# Reading an antibody interface with an Achromobacter RNA-binding protein

The target, an Achromobacter RNA-binding protein or one domain of it: MAALLINQVEDTTSDEEVRAFLVKYGFPAPDGVKRVPSEGDRPAVLVTFDGVTEPELQALLPRIHQMFWKNHTISALVMRAPIE

The starting antibody Fv: VH: QVQLVQSGAEVKKPGSSVKVSCKASGGSFSTSGINWVRQAPGQGLEWMGGIWVLIGKTNYAQKFQGRVTITADKSTSTAYMELSSLRSEDTAVYYCAREEILGPGSPEVMAVWGQGTTVTVSS VL: QSVLTQPPSASGTPGQRVTISCSGSSSIKSIDYFNWYQQLPGTAPKLLIYDDNKRPSGVPDRFSGSKSGTSASLAISGLQSEDEADYYCAALDVSLAAWVFGGGIKLTVL

In silico complex, binder last:
């Protein structure tokens, strides 16, 4: 299972807003959104996509990487989703 | 330069199925979204569904859920839409359209359209 | 209801400015931006405006778009006879990942 780590997403930004943002820029609807523990002013979200491989998700990354969104220049990173 | 060329007109009987093809040339096919939009005579545009080609994931309008199947073949740069259990109200022109991001920070939009495929359902 | 509503028709005379409207329901929170399509008789739709107010390459600057709340407008200045067509607003419903079209408006140039 592939995941997208998006940095610089304020804790006040809702999971629904994150999902809407990704769909707007051409991602399939996420299967999960959760907050990642962070230090200080570096909040992040982890977004999971069932049935999507890491290389496939990497190909979509340029759609949002380094975009200015909700007062921050966000960065995005593809990774393996954590085992729950 | 991206172009979408669709298969030719079809005449079908009620209860049968139709499969329309949409061949893309130019641009990157595998990283695009392909959508299907139909237009009945004298009516407006109606989105049926789409596919994220690279991922193979589909999303269908509720109205067509269970009757429509959208697929893509990366090796031939061709998308397909199959509509089953045809009725007379399915008589329409069926368009394929490709999503693009037309500038930095712009959201996606159905920017390139095929010429349309007329499907006539009559008894 | 998550329907984009357009009047069925509009008219104008050559050289004038016409404004075509598109209204979303105030209860719809999942529609963020609007696109506009022109459809000449017997042809596929053509993208005219995207992301509320941007023109793709090749679209004359006499076509302009705007958004106010859940509503969008297409303005055509210097109206020409070839502008006689059907015009559709469209949006991506980001909660459903689904495209939505208005009912279309037939513009007649008198």
């Amino acid at each position: 299972m592939a995941a997208l780590l998006i940095n610089q997403v304020e804790d006040t930004t809702s999971d629904e807003e994150v999902r809407a943002f990704l769909v707007k820029y051409g991602f399939p609807a996420p299967d999960g959104v959760k907050r990642v523990p962070s230090e200080g002013d570096r909040p992040a979200v982890l977004v999971t996509f069932d049935g999507v491989t890491e290389p496939e998700l990497q190909a979509l990354l340029p759609r949002i990487h380094q975009m200015f969104w909700k007062n921050h220049t966000i960065s995005a990173l593809v990774m393996r989703a954590p085992i729950e | 330069q991206v172009q979408l060329v669709q298969s030719g007109a079809e005449v079908k009987k009620p209860g049968s199925s139709v499969k329309v093809s949409c061949k893309a040339s130019g641009g990157s096919f595998s990283t695009s979204g392909i959508n299907w939009v139909r237009q009945a005579p004298g009516q407006g545009l109606e989105w049926m569904g789409g596919i994220w080609v690279l991922i193979g994931k589909t999303n269908y309008a509720q109205k067509f859920q269970g009757r429509v199947t959208i697929t893509a073949d990366k090796s031939t740069s061709t998308a397909y839409m199959e509509l089953s259990s045809l009725r007379s109200e399915d008589t329409a022109v069926y368009y394929c359209a490709r999503e693009e991001i037309l500038g930095p920070g712009s959201p996606e939009v159905m920017a390139v359209w095929g010429q349309g495929t007329t499907v006539t359902v009559s008894s | 209801q998550s329907v984009l509503t357009q009047p069925p028709s509009a008219s104008g005379t050559p050289g004038q400015r016409v404004t075509i409207s598109c209204s979303g329901s105030s209860s719809i929170k999942s529609i963020d931006y609007f696109n506009w399509y022109q459809q000449l008789p017997g042809t596929a739709p053509k993208l005219l405006i995207y992301d509320d107010n941007k023109r793709p390459s090749g679209v004359p600057d006499r076509f302009s778009g705007s958004k106010s709340g859940t509503s969008a407008s297409l303005a055509i200045s210097g109206l020409q006879s070839e502008d006689e067509a059907d015009y559709y607003c469209a949006a991506l419903d980001v909660s459903l990942a689904a495209w939505v079209f208005g009912g279309g408006i037939k513009l007649t140039v008198l």

The site spans target helix residues, including V23, K24, Y25, E56, L60 and R63, and loop residues G26–P28 and D50–V52. Numbering is sequential along each chain, and antibody residues are marked heavy-chain or light-chain. All structures and outcomes here are computed predictions, unconfirmed by experiment.

## Step 1: Heavy-chain I55T

Heavy-chain I55, in CDR-H2, rests against target P28, V52 and E56. Would the antibody bind better or worse after I55T?

Prediction: Better. Threonine touches only target V52, suggesting that a smaller, more polar residue suits this spot. The mutation joins the running best.

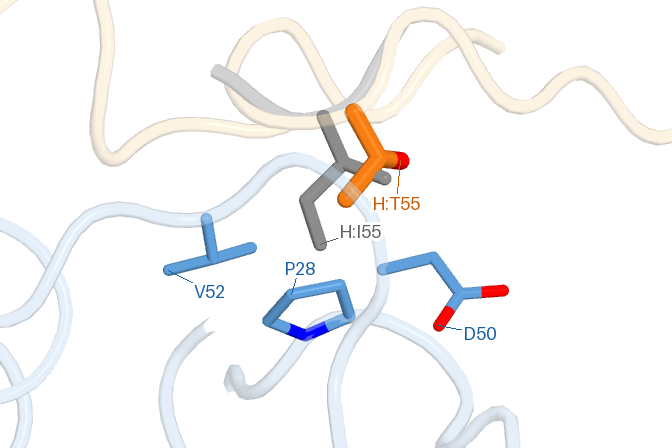
Heavy-chain I55T, with the old side chain gray, the new one orange, and target P28, D50 and V52 blue. Dashes in these pictures mark polar contacts in a single prediction; the text goes by what most predictions agree on, which may be fewer bonds.

## Step 2: Light-chain L92I

Light-chain L92, in CDR-L3, contacts target V23. Would L92I hurt the antibody's grip?

Prediction: Yes, it would weaken binding greatly. Isoleucine makes no lasting contact, and light-chain V94 loses target K24. Branching nearer the backbone probably spoils the fit. Leucine stays.

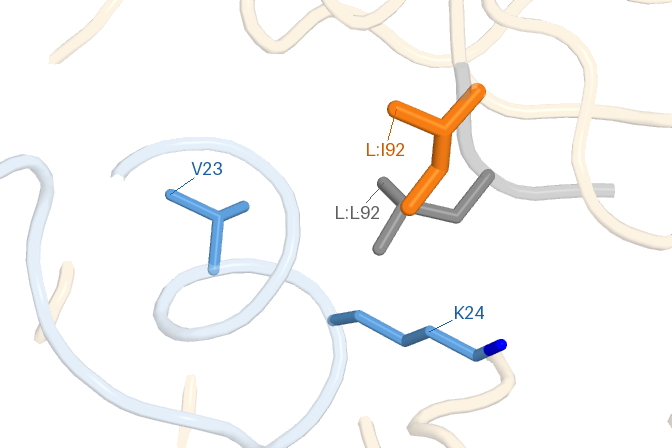
Light-chain L92I beside target V23 and K24.

## Step 3: Heavy-chain W52L/light-chain V94W

Heavy-chain W52, in CDR-H2, touches target F27 and P28; light-chain V94, in CDR-L3, touches target A20 and K24. Which direction does binding move with W52L/V94W?

Prediction: Nowhere; it stays about flat. Leucine keeps only target P28, while the new tryptophan meets target E16, A20 and V23. The effects may be small or may cancel. Neither mutation is kept.

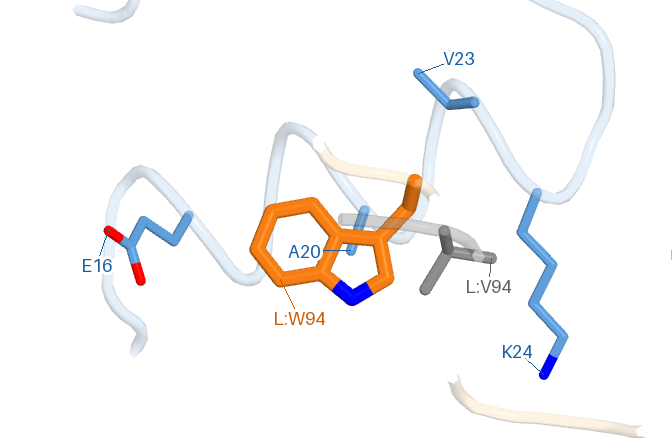
Light-chain V94W beside target E16, A20, V23 and K24.

## Step 4: Heavy-chain W52I/L54V

Heavy-chain W52 lies against target F27 and P28, and heavy-chain L54 against target E56 and L60. Would binding be better or worse after W52I/L54V?

Prediction: Far better. Both positions keep their partners, and isoleucine adds target L60. Compact, branched side chains may seat CDR-H2 more snugly, though neither mutation can be credited alone. Both enter the running best.

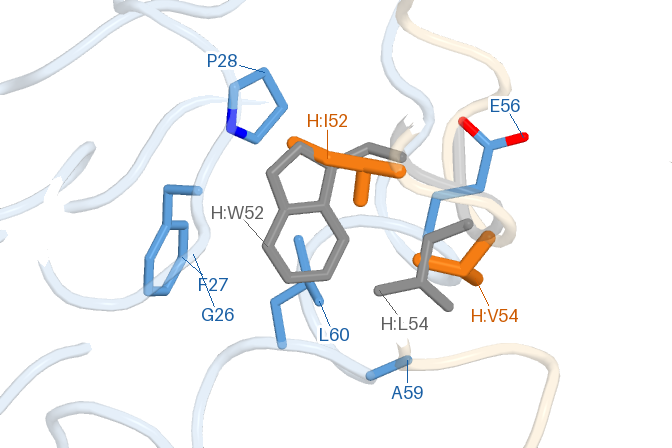
Heavy-chain W52I/L54V among target F27, P28, E56 and L60.

## Step 5: Heavy-chain T55R

Heavy-chain T55 now touches target P28 and V52. Would T55R hurt the grip?

Prediction: Yes, severely. Arginine keeps both contacts, hydrogen-bonds to the backbone of target A29 and D50, and forms a salt bridge with target D31. Despite further gains elsewhere, heavy-chain I52, V54 and K57 lose target F27, L60 and P28, respectively. Its bulk probably disturbs the loop's packing. Threonine stays.

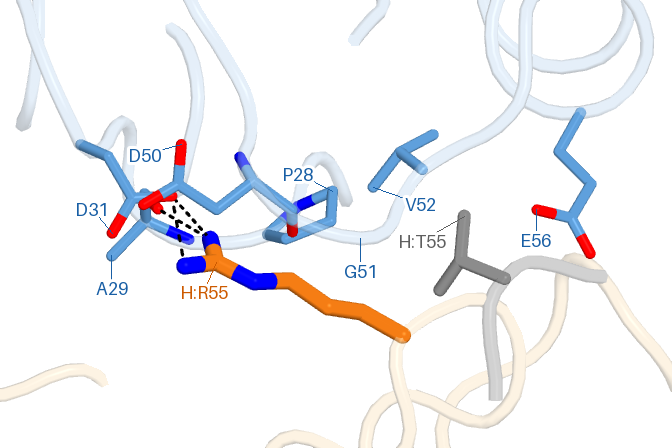
Heavy-chain T55R near target P28, A29, D31, D50 and V52.

## Step 6: Heavy-chain I52L

Heavy-chain I52 contacts target F27, P28 and L60. Which direction does binding move with I52L?

Prediction: It stays roughly level. Leucine drops target F27 but holds the other two, which apparently suffices despite a few lost contacts elsewhere. Isoleucine remains.

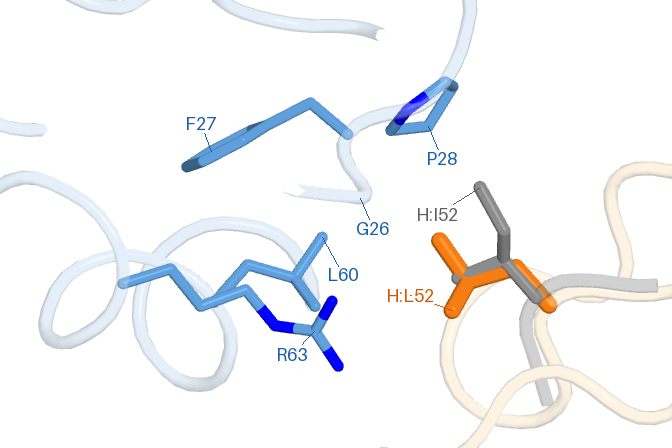
Heavy-chain I52L beside target F27, P28 and L60.

## Step 7: Heavy-chain S32E

Heavy-chain S32, in CDR-H1, only grazes target R63. Would the antibody bind better or worse after S32E?

Prediction: Neither, it should be similar. Glutamate also just brushes target R63, forming no salt bridge despite the opposite charges. Heavy-chain T31 gains contacts with target L60 and R63, without evident benefit. Serine stays.

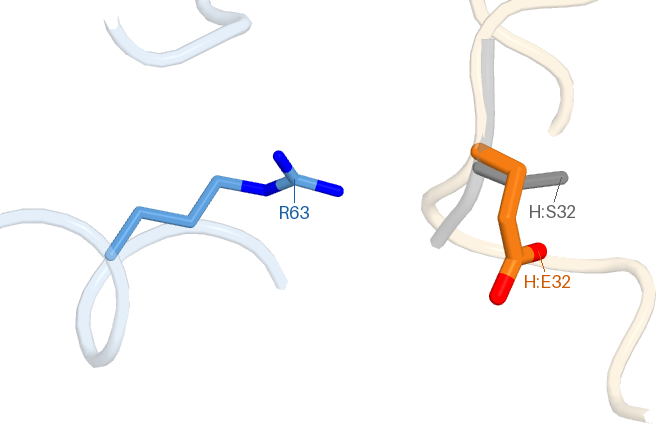
Heavy-chain S32E near target R63.

## Step 8: Heavy-chain E108M

Heavy-chain E108, in CDR-H3, touches target Y25 and G26, forms a salt bridge with target R63, and shares a backbone hydrogen bond with target K24. Would E108M hurt the grip?

Prediction: No, it would improve it. Methionine trades the salt bridge for packing against target R63 and keeps the rest, while heavy-chain P107 gains target Y25. A nonpolar residue may avoid the cost of stripping water from a charge. E108M joins the running best.

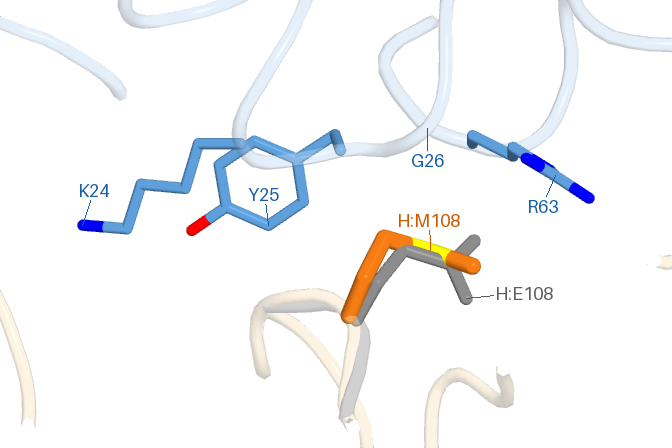
Heavy-chain E108M among target K24, Y25, G26 and R63.

## Step 9: Heavy-chain I101Y

Heavy-chain I101, in CDR-H3, leans on target R63. Which direction does binding move with I101Y?

Prediction: Nowhere much. Tyrosine keeps that contact and hydrogen-bonds to the backbone of target P62, perhaps merely replacing a bond to water. Isoleucine stays.

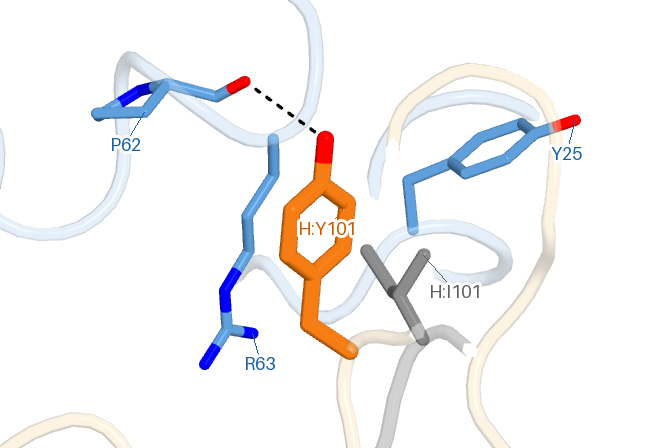
Heavy-chain I101Y beside target Y25, P62 and R63.

## Step 10: Light-chain D32W

Light-chain D32, in CDR-L1, forms a salt bridge with target K24. Would binding be better or worse after D32W?

Prediction: Worse, apparently. Tryptophan finds no stable partner, and heavy-chain P107 loses target Y25. The missing charge pair is the likely cause. Aspartate is retained.

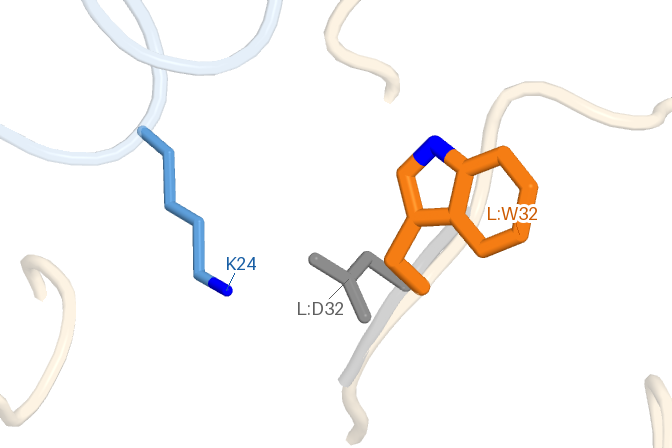
Light-chain D32W near target K24.

## Step 11: Heavy-chain V54I

Heavy-chain V54 sits against target E56 and L60. Would V54I hurt the grip?

Prediction: No, binding should hold steady. Isoleucine meets the same residues, so its extra carbon seems tolerated without adding much. Valine stays.

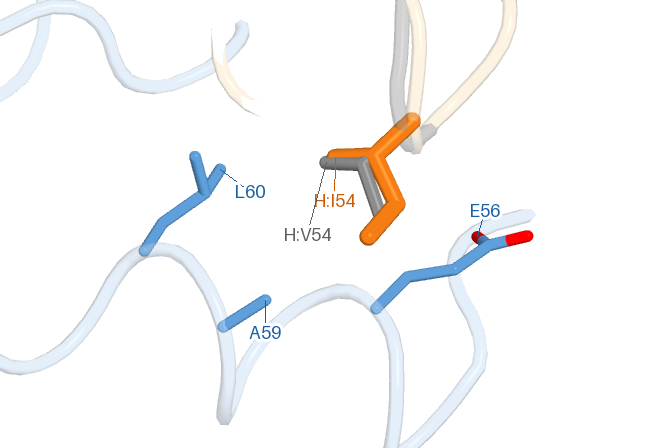
Heavy-chain V54I beside target E56, A59 and L60.

## Step 12: Light-chain L92Y

Light-chain L92 rests on target V23. Which direction does binding move with L92Y?

Prediction: Downward. Tyrosine reaches target V23 and K24, and light-chain D32 gains packing on that lysine. However, light-chain V94 loses target K24, and heavy-chain T55 loses target P28 and V52. The ring may shift how the antibody sits. Leucine remains.

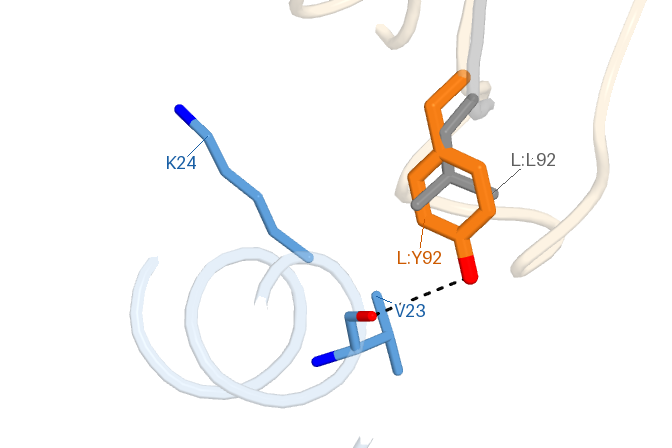
Light-chain L92Y beside target V23 and K24.

## Step 13: Heavy-chain K57S

Heavy-chain K57, in CDR-H2, touches target P28 and V52 and hydrogen-bonds to the backbone of target D50. Would binding be better or worse after K57S?

Prediction: Neither, it should be similar. Serine retains only target P28, suggesting that lysine's other contacts contribute little overall. Lysine stays.

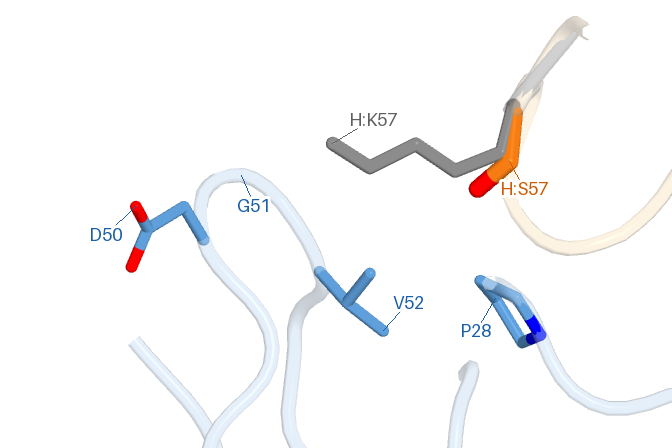
Heavy-chain K57S near target P28, D50 and V52.

## Step 14: Heavy-chain M108P

Heavy-chain M108 contacts target Y25, G26 and R63, with a backbone hydrogen bond to target K24. Would M108P hurt the grip?

Prediction: No, binding should hold steady. Proline, lacking a backbone NH, loses the hydrogen bond and keeps only target Y25. The contacts do not explain this tolerance, though proline is also uncharged. Methionine remains.

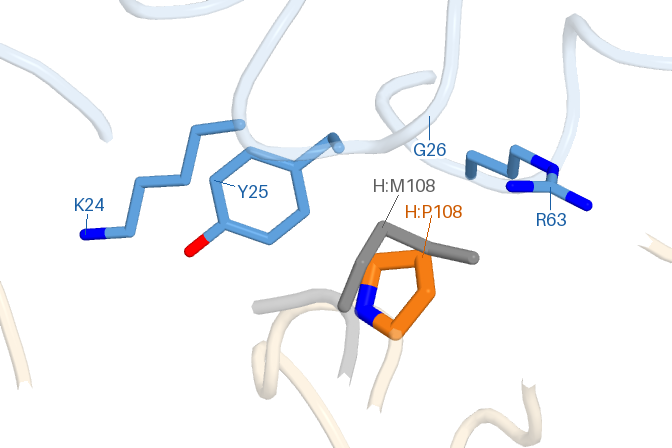
Heavy-chain M108P among target K24, Y25, G26 and R63.

## Step 15: Heavy-chain T55Y/M108W

Heavy-chain T55 touches target P28 and V52, while heavy-chain M108 engages target K24–G26 and R63. Which direction does binding move with T55Y/M108W?

Prediction: Sharply downward. Tyrosine keeps threonine's partners, but tryptophan loses target Y25. Heavy-chain I52, V54 and K57 shed the same contacts as in step 5, suggesting crowding in CDR-H2, though either mutation could be responsible. Neither is kept.

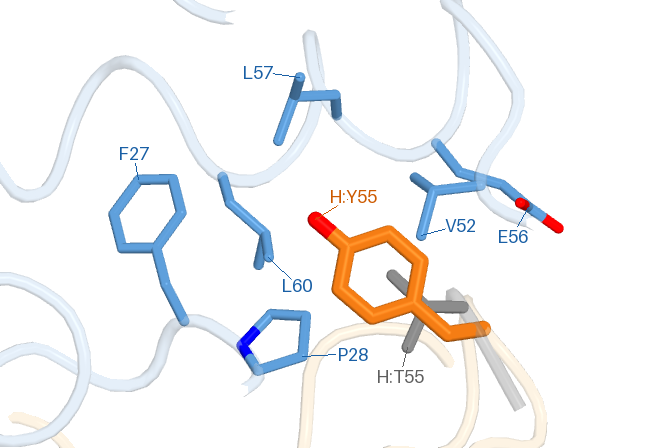
Heavy-chain T55Y near target F27, P28, V52 and L60.

## Step 16: Heavy-chain I52F/T55Y

Heavy-chain I52 meets target F27 and P28, and heavy-chain T55 meets target P28 and V52. Would binding be better or worse after I52F/T55Y?

Prediction: Far worse. Phenylalanine exchanges target F27 for G26 and L60, and tyrosine adds target G51, but heavy-chain K57 loses its contacts. Two rings probably overfill this patch, although their effects cannot be separated. The running best stands.

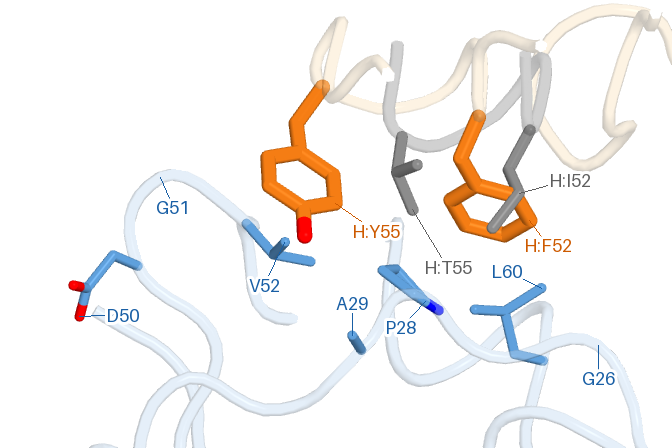
Heavy-chain I52F/T55Y among target G26, P28, G51, V52 and L60.

## What the predictions favor

The overall best design: VH: QVQLVQSGAEVKKPGSSVKVSCKASGGSFSTSGINWVRQAPGQGLEWMGGIIVVTGKTNYAQKFQGRVTITADKSTSTAYMELSSLRSEDTAVYYCAREEILGPGSPMVMAVWGQGTTVTVSS VL: QSVLTQPPSASGTPGQRVTISCSGSSSIKSIDYFNWYQQLPGTAPKLLIYDDNKRPSGVPDRFSGSKSGTSASLAISGLQSEDEADYYCAALDVSLAAWVFGGGIKLTVL

It carries heavy-chain W52I/L54V/I55T/E108M and is predicted to bind far better than the start, with a confidently modelled interface.

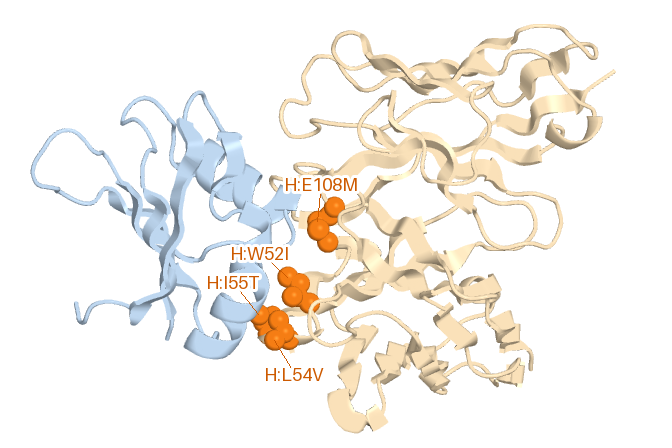
The final complex, with the target pale blue, the antibody pale orange, and side chains that differ from the start as orange spheres.

Against target F27, P28, V52, E56 and L60, the predictions favor a compact CDR-H2: isoleucine or leucine at heavy-chain 52, valine or isoleucine at 54, and threonine at 55. Near target Y25 and R63, they favor methionine or proline over glutamate at heavy-chain 108. Target V23 and K24 are best served by light-chain L92 and the negative charge of light-chain D32. Heavy-chain 32, 57 and 101 tolerate the substitutions tried.

The predictions argue against bulky residues at heavy-chain 55, isoleucine or tyrosine at light-chain 92, and trading the salt bridge to target K24 for a large ring. Extra contacts are not expected to help when they cost neighboring residues their packing.